Fitting a nanobody to a carboxypeptidase regulatory-like domain

A surface rich in serine, threonine, lysine and arginine is an awkward thing to grip. Its hydroxyls and charges are comfortable in water, so a binder has to repay every interaction with solvent that it displaces. That is the problem posed by this site, a patch of strands and loops on a carboxypeptidase regulatory-like domain-containing protein from Natronococcus.

The target sequence is: MRTTRSLVLEVDTDEVLLGEPVTVRVRDRLQNPIEGVTVSSRRKAVRTDETGRCQLTFHAPGLWSLTATKSSEGELTYRPATALIRAVTRPAMAQRVRRIAACSE

The starting nanobody is: EVQLVESGGGVVQPGGSLRLSCAASGSTFRLLIMYWYRQAAGIERELIATIFPDGDTFYVDSVKGRFTISRDNSENTMYLQMNSLRAEDTGLYYCAAVAEVRGELDQYWGQGTLVTVSS

Structure prediction before any mutation:
């Protein structure tokens, strides 16, 4: 009898800075972390560790699709998941926000 | 570095069939995780099928029962047999592969092959 386990991709935010590592988590629908999931995007792939985590870094701005896949284990199959993440440039806005905050004091 | 070359795209009528090929070089083929993606105009590239080194496969629901992914390790080639094609199957079809190099995983893409399903 085959049993299907759905992969669920989680990222903390839908926007990330270029060059900064982003933690990606993979779990099932029951909140159990899933190890050994291949998470791929553009030109890189990583595998989740025993806590269901892996890290990706983006080096070009844009909207990127993440794909999570895992090979079957006996009668247990894994339904793939996808998620979108936006990579943005290091902000000149952070300097503007700091200037505005300083003026407010 | 892995090189992927797709072929077999074309124009077919609804209900028709096509077989796509993806020839791979530059790595040990039998160890690759391989994928077919498709991209319709104005839509993000979507995964449609996966084949693992042990031959295990997965299909998204929209193609399950109509498409068959396979690999021939002696020819270093992955295939996608597409049957019962529908207009919504029109798009660019990309093969992709994940290879492990020195503990790092890299994903490689082909250039895409166009499939058009129209009457």
């Amino acid at each position: 009898m085959r049993t299907t386990r759905s992969l669920v991709l989680e990222v903390d935010t839908d926007e990330v800075l270029l060059g900064e590592p982003v933690t990606v988590r993979v779990r099932d629908r029951l909140q159990n972390p899933i190890e050994g999931v291949t998470v791929s995007s553009r030109r890189k792939a990583v595998r989740t560790d025993e806590t269901g985590r892996c890290q990706l870094t983006f080096h070009a701005p844009g909207l990127w699709s993440l794909t999570a896949t895992k090979s079957s284990e006996g009668e247990l199959t894994y339904r793939p998941a996808t998620a979108l993440i936006r990579a943005v440039t290091r902000p000149a806005m952070a300097q503007r926000v700091r200037r505005i905050a300083a003026c407010s004091e | 570095e892995v090189q992927l070359v797709e072929s077999g795209g074309g124009v077919v009528q609804p209900g028709g069939s096509l077989r796509l090929s993806c020839a791979a070089s530059g790595s040990t083929f039998r160890l690759l995780i391989m994928y077919w993606y498709r991209q319709a105009a104005g839509i993000e590239r979507e995964l449609i099928a996966t084949i693992f080194p042990d031959g295990d496969t997965f299909y998204v629901d929209s193609v399950k029962g109509r498409f068959t992914i396979s690999r021939d390790n002696s020819e270093n080639t992955m295939y996608l047999q597409m049957n019962s094609l529908r207009a919504e199957d029109t798009g660019l079809y990309y093969c992709a592969a994940v290879a492990e190099v020195r503990g790092e995983l890299d994903q490689y893409w082909g250039q895409g092959t166009l499939v058009t399903v129209s009457s």

Residues are numbered sequentially along each chain, not by an antibody scheme. All structures and effects on binding are computed, not measured, and reflect how a structure prediction model judges the interface. Each mutant is made from the running best and compared with it.

Leu105→Phe, in the binder's CDR3, gives a far poorer predicted binder. The leucine lies against the target strand at Ala45, Val46 and Arg47, and its backbone hydrogen bonds to that of Ala45. With phenylalanine, the model cannot place the nanobody reliably, so there are no new contacts to interpret.

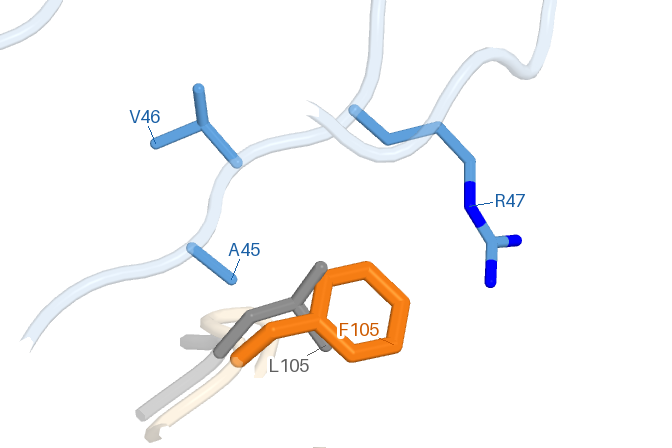
Leu105→Phe, with the old side chain in gray, the new one in orange and target Ala45, Val46 and Arg47 in blue. Dashes in these pictures mark polar contacts in a single prediction; only those that persist from model to model count as bonds in the text.

Leu105→Thr also ranks far worse. Threonine is shorter and more polar, and might cover less of the same strand, but again no dependable complex emerges to test that idea.

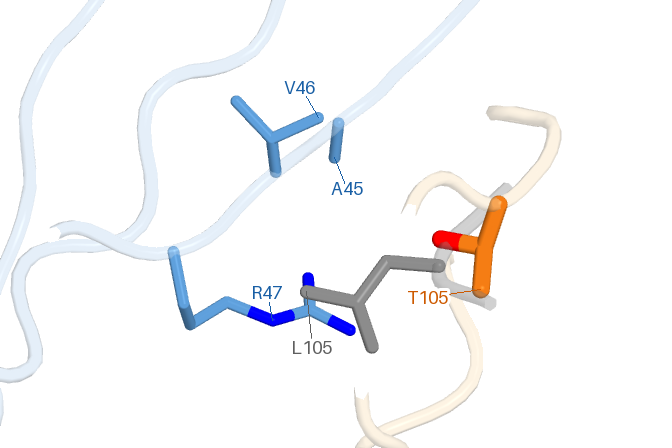
Leu105→Thr beside target Ala45, Val46 and Arg47.

Leu105→Ile is computed to be strongly unfavorable, and it too leaves the binding mode uncertain. Isoleucine matches leucine in size and greasiness but branches closer to the backbone, which suggests that shape matters here.

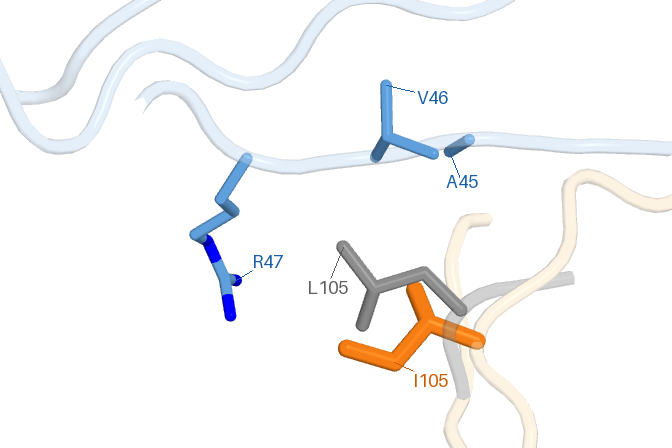
Leu105→Ile, laid onto the earlier design's pose, with target Ala45, Val46 and Arg47.

Phe58→Trp, in CDR2, is a far better predicted binder and becomes the running best. Phenylalanine touches target Tyr78, Arg79 and Pro80, whereas tryptophan rests on Pro80 alone. The broad indole may stack especially well against the proline ring, though the contacts alone do not explain so large a gain.

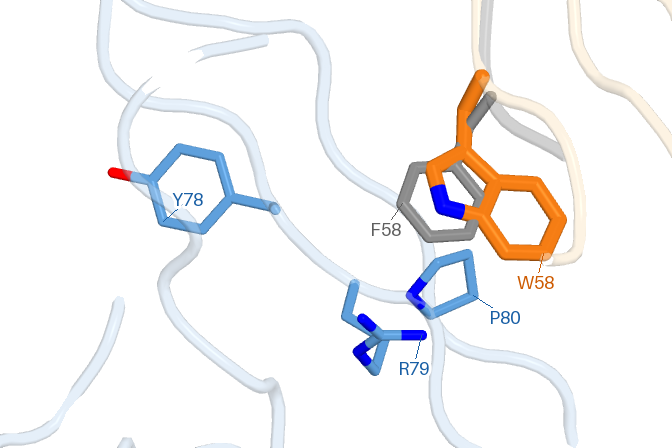
Phe58→Trp beside target Tyr78, Arg79 and Pro80.

Asp106→Tyr, in CDR3, is expected to enhance affinity and is carried forward. A salt bridge to target Lys44 gives way to packing against the same residue. An exposed ion pair often earns little in water, so covering the lysine's hydrocarbon stem with a ring may be worth more.

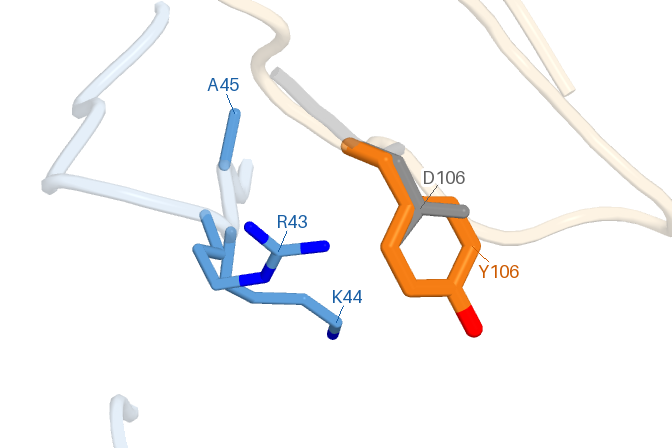
Asp106→Tyr with target Arg43, Lys44 and Ala45.

Asp56→Ser, in CDR2, is predicted to be beneficial and joins the running best. Aspartate hydrogen bonds to target Ser71 and Ser72, while serine keeps only the packing on Ser72 and the bond to its backbone. Elsewhere, binder Asp54 loses its bond to target Ser71, and binder Gln107 gains one to the backbone of target Arg42. A small neutral hydroxyl may be cheaper to tuck against the serine-bearing loop than a carboxylate.

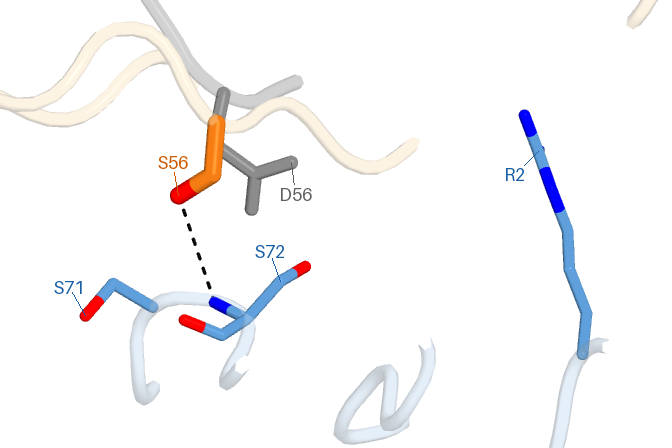
Asp56→Ser with target Arg2, Ser71 and Ser72.

Leu105→Asn ranks far worse. Asparagine keeps the backbone bond and packing at target Ala45 but misses Val46 and Arg47. Binder Gln107 also loses its bond to target Arg42 and its packing on Arg43, and a salt bridge from binder Asp61 to target Arg79 disappears. Backbone pairing apparently needs support from a nonpolar side chain.

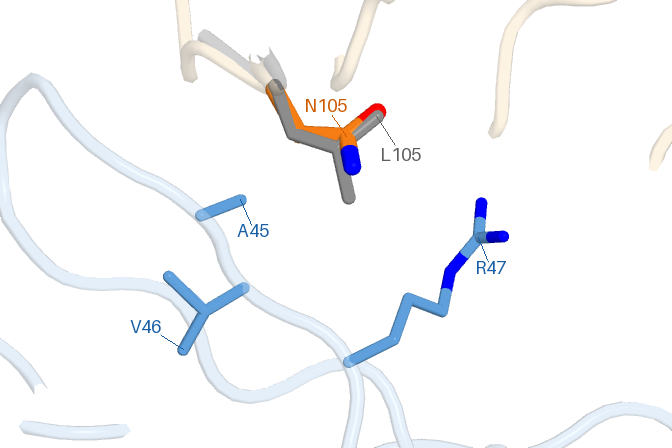
Leu105→Asn beside target Ala45, Val46 and Arg47.

Tyr35→Thr, in CDR1, is predicted to be neutral, so tyrosine stays. It packs against and hydrogen bonds to target Thr69, whereas threonine makes no consistent contact. Binder Val98 comes off target Thr38 while binder Trp58 picks up target Arg79, which may offset the losses.

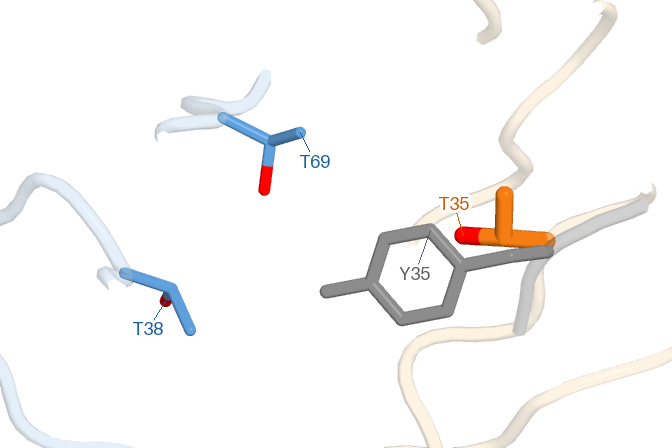
Tyr35→Thr with target Thr38 and Thr69.

Glu104→Tyr, in CDR3, ranks about the same and is not kept. In the running best, the glutamate forms a salt bridge with target Lys44, but tyrosine finds no lasting partner. Binder Tyr106 also leaves Lys44, and binder Asp61 loses its bridge to target Arg79. Neither ion pair seems to contribute much.

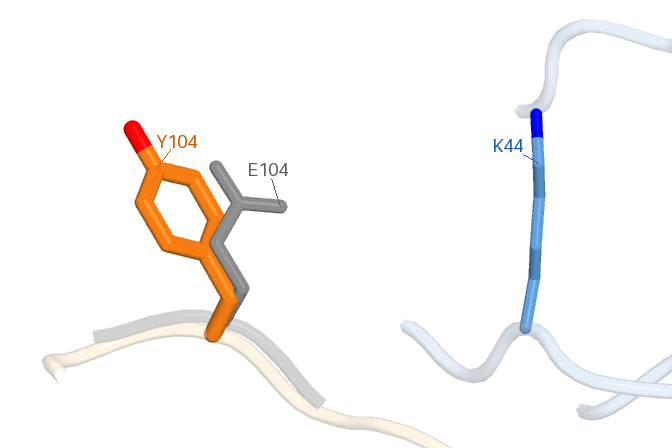
Glu104→Tyr near target Lys44.

Gln107→Arg, in CDR3, is expected to reduce affinity. Glutamine hydrogen bonds to target Ser40 and the backbone of Arg42. Arginine trades these bonds for packing on Ser40 and a bond to the backbone of Ser41, while retaining the packing and backbone pairing with target Arg43. The neutral amide probably suits this basic stretch better than a longer, positive group.

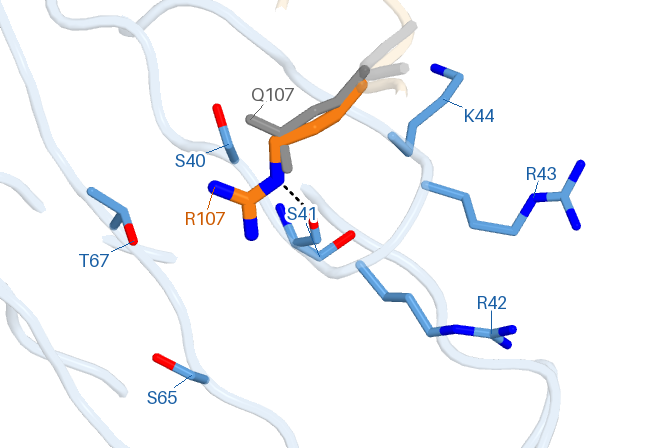
Gln107→Arg with target Ser40 through Lys44, Ser65 and Thr67.

Glu104→Gln is computed to be neutral, and the running best stands. Removing the charge removes the bridge to target Lys44 with nothing in its place, further evidence that this pairing is dispensable.

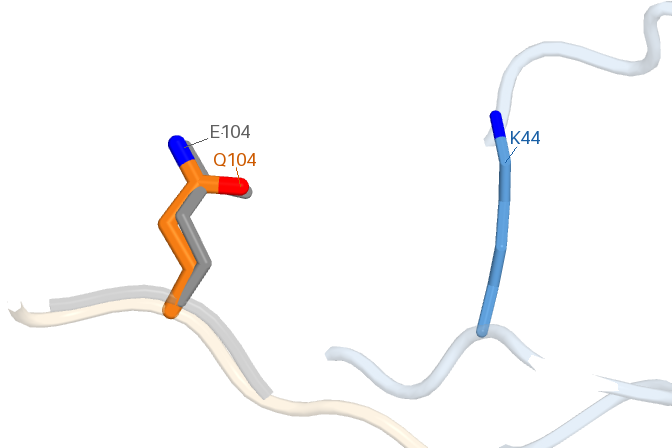
Glu104→Gln near target Lys44.

Phe52→Glu, in CDR2, is predicted to be strongly deleterious. The phenyl ring lies across target Thr69, Lys70 and Ser71, and with glutamate the model finds no convincing placement for the binder. Even beside a lysine, a negative charge seems a poor substitute for that packing.

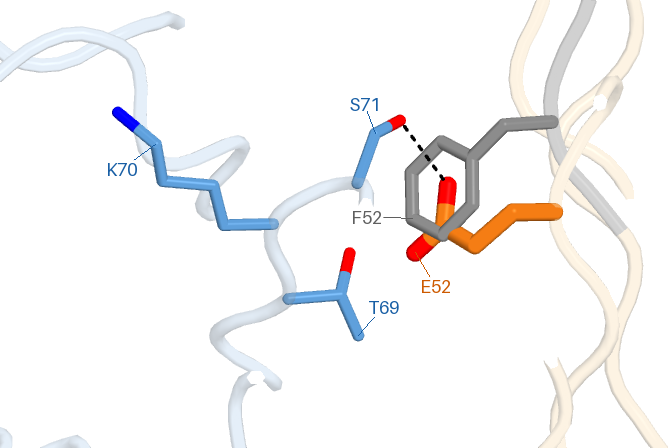
Phe52→Glu beside target Thr69, Lys70 and Ser71.

Phe52→Tyr is a far poorer predicted binder as well. Tyrosine gains a hydrogen bond to the backbone of target Lys70 and still touches Lys70 and Ser71, but it leaves Thr69, and binder Ser56 loses its hold on target Ser72. Accommodating the hydroxyl may shift CDR2 out of position.

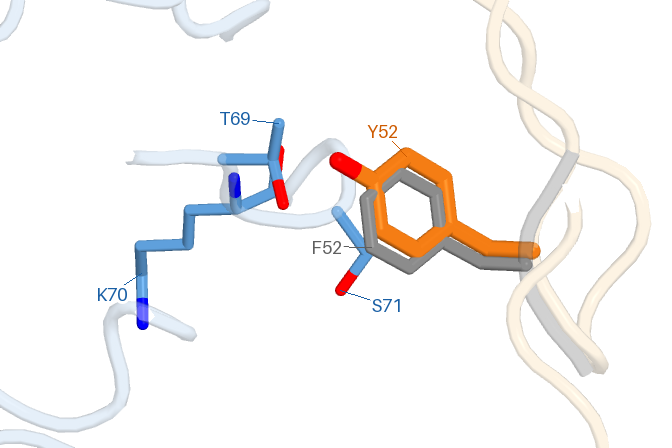
Phe52→Tyr beside target Thr69, Lys70 and Ser71.

Ser56→Pro is computed to be highly unfavorable. Serine's bond to the backbone of target Ser72 is gone, and proline only grazes Ser71 and Ser72. Binder Gln107 also switches a bond from the backbone of target Arg42 to that of Ser41. Proline cannot donate a hydrogen bond, and its rigid ring may distort the CDR2 loop.

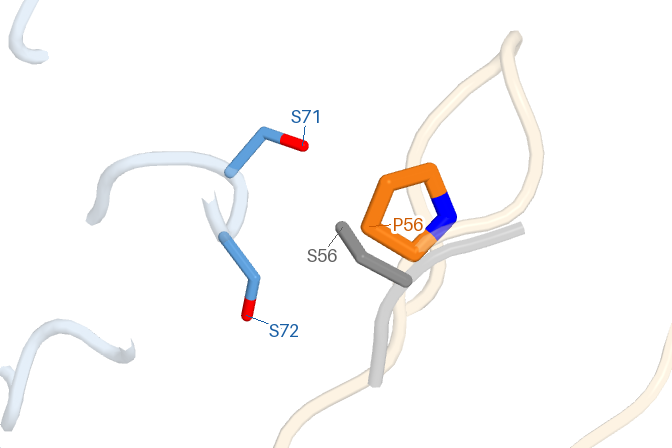
Ser56→Pro with target Ser71 and Ser72.

Gln107→Phe ranks worse. The ring spreads over target Ser40 through Lys44, the backbone pairing with Arg43 survives, and binder Tyr37 gains a bond to target Thr67. Yet the hydrogen bonds to target Ser40 and Arg42 are lost, as with arginine, and broader packing apparently cannot repay them.

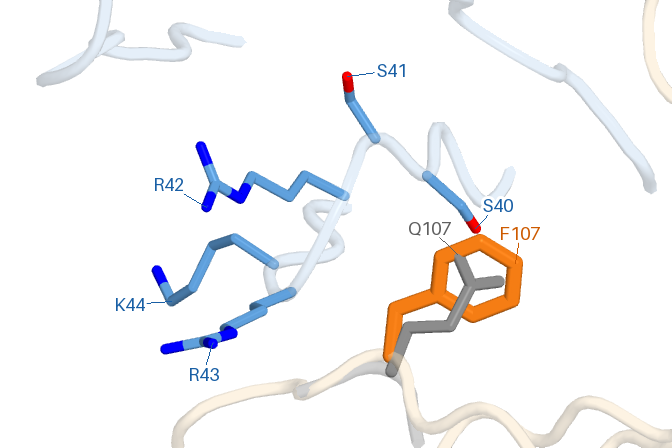
Gln107→Phe with target Ser40 through Lys44.

Leu105→Trp is expected to reduce affinity. Tryptophan preserves the backbone bond to target Ala45 and reaches both Ala45 and Arg47, but not Val46. Bulk seems to reproduce only part of leucine's fit.

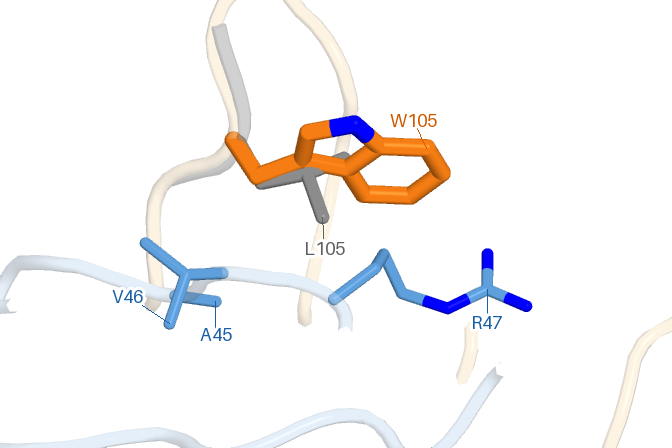
Leu105→Trp beside target Ala45, Val46 and Arg47.

Leu105→Ala is predicted to be strongly deleterious. Like asparagine, alanine holds on to target Ala45 alone, and binder Gln107 again loses its bond to target Arg42 and its packing on Arg43. Leucine's reach along the strand may therefore help seat the neighboring part of CDR3.

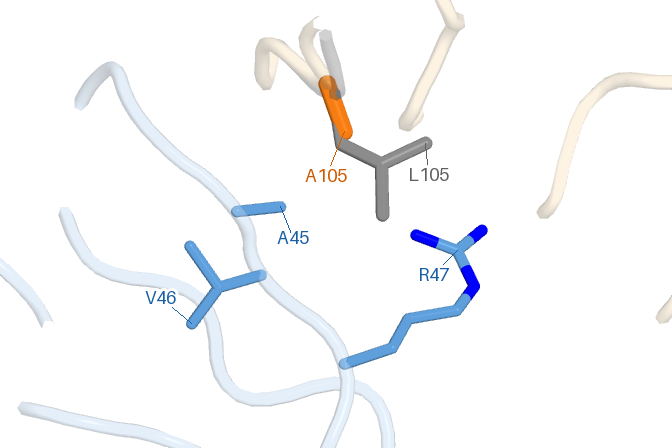
Leu105→Ala beside target Ala45, Val46 and Arg47.

The best design overall carries Asp56→Ser/Phe58→Trp/Asp106→Tyr. It is a far better predicted binder than the start, and its interface is modelled with confidence.

Its sequence is: EVQLVESGGGVVQPGGSLRLSCAASGSTFRLLIMYWYRQAAGIERELIATIFPDGSTWYVDSVKGRFTISRDNSENTMYLQMNSLRAEDTGLYYCAAVAEVRGELYQYWGQGTLVTVSS

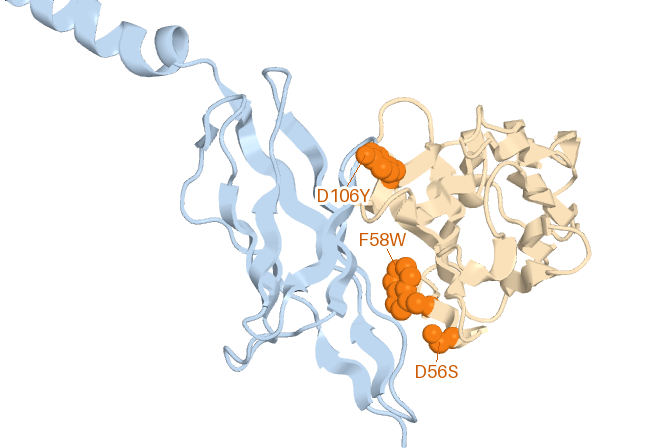
The final complex, with the target in pale blue, the binder in pale orange and the changed side chains Ser56, Trp58 and Tyr106 as orange spheres.

The predictions favor a binder that combines closely fitted packing with neutral hydrogen bonds. In CDR3, that means leucine at 105 across target Ala45 to Arg47, tyrosine at 106 against target Lys44, and glutamine at 107 bonding to target Ser40 and the Arg42 backbone, with positions 105 and 107 also pairing backbone to backbone with the target. In CDR2, they favor phenylalanine at 52 over target Thr69 to Ser71, a small hydrogen bond donor such as serine at 56 beside target Ser72, and tryptophan at 58 on target Pro80.

Binder positions 35 and 104 tolerate the replacements tried, and salt bridges to target Lys44 appear optional. The predictions argue against reshaping Leu105, adding polarity at 52, putting proline at 56, or exchanging the amide at 107 for a positive charge or a ring. At 52 and 105, even a close chemical relative carries a large predicted cost.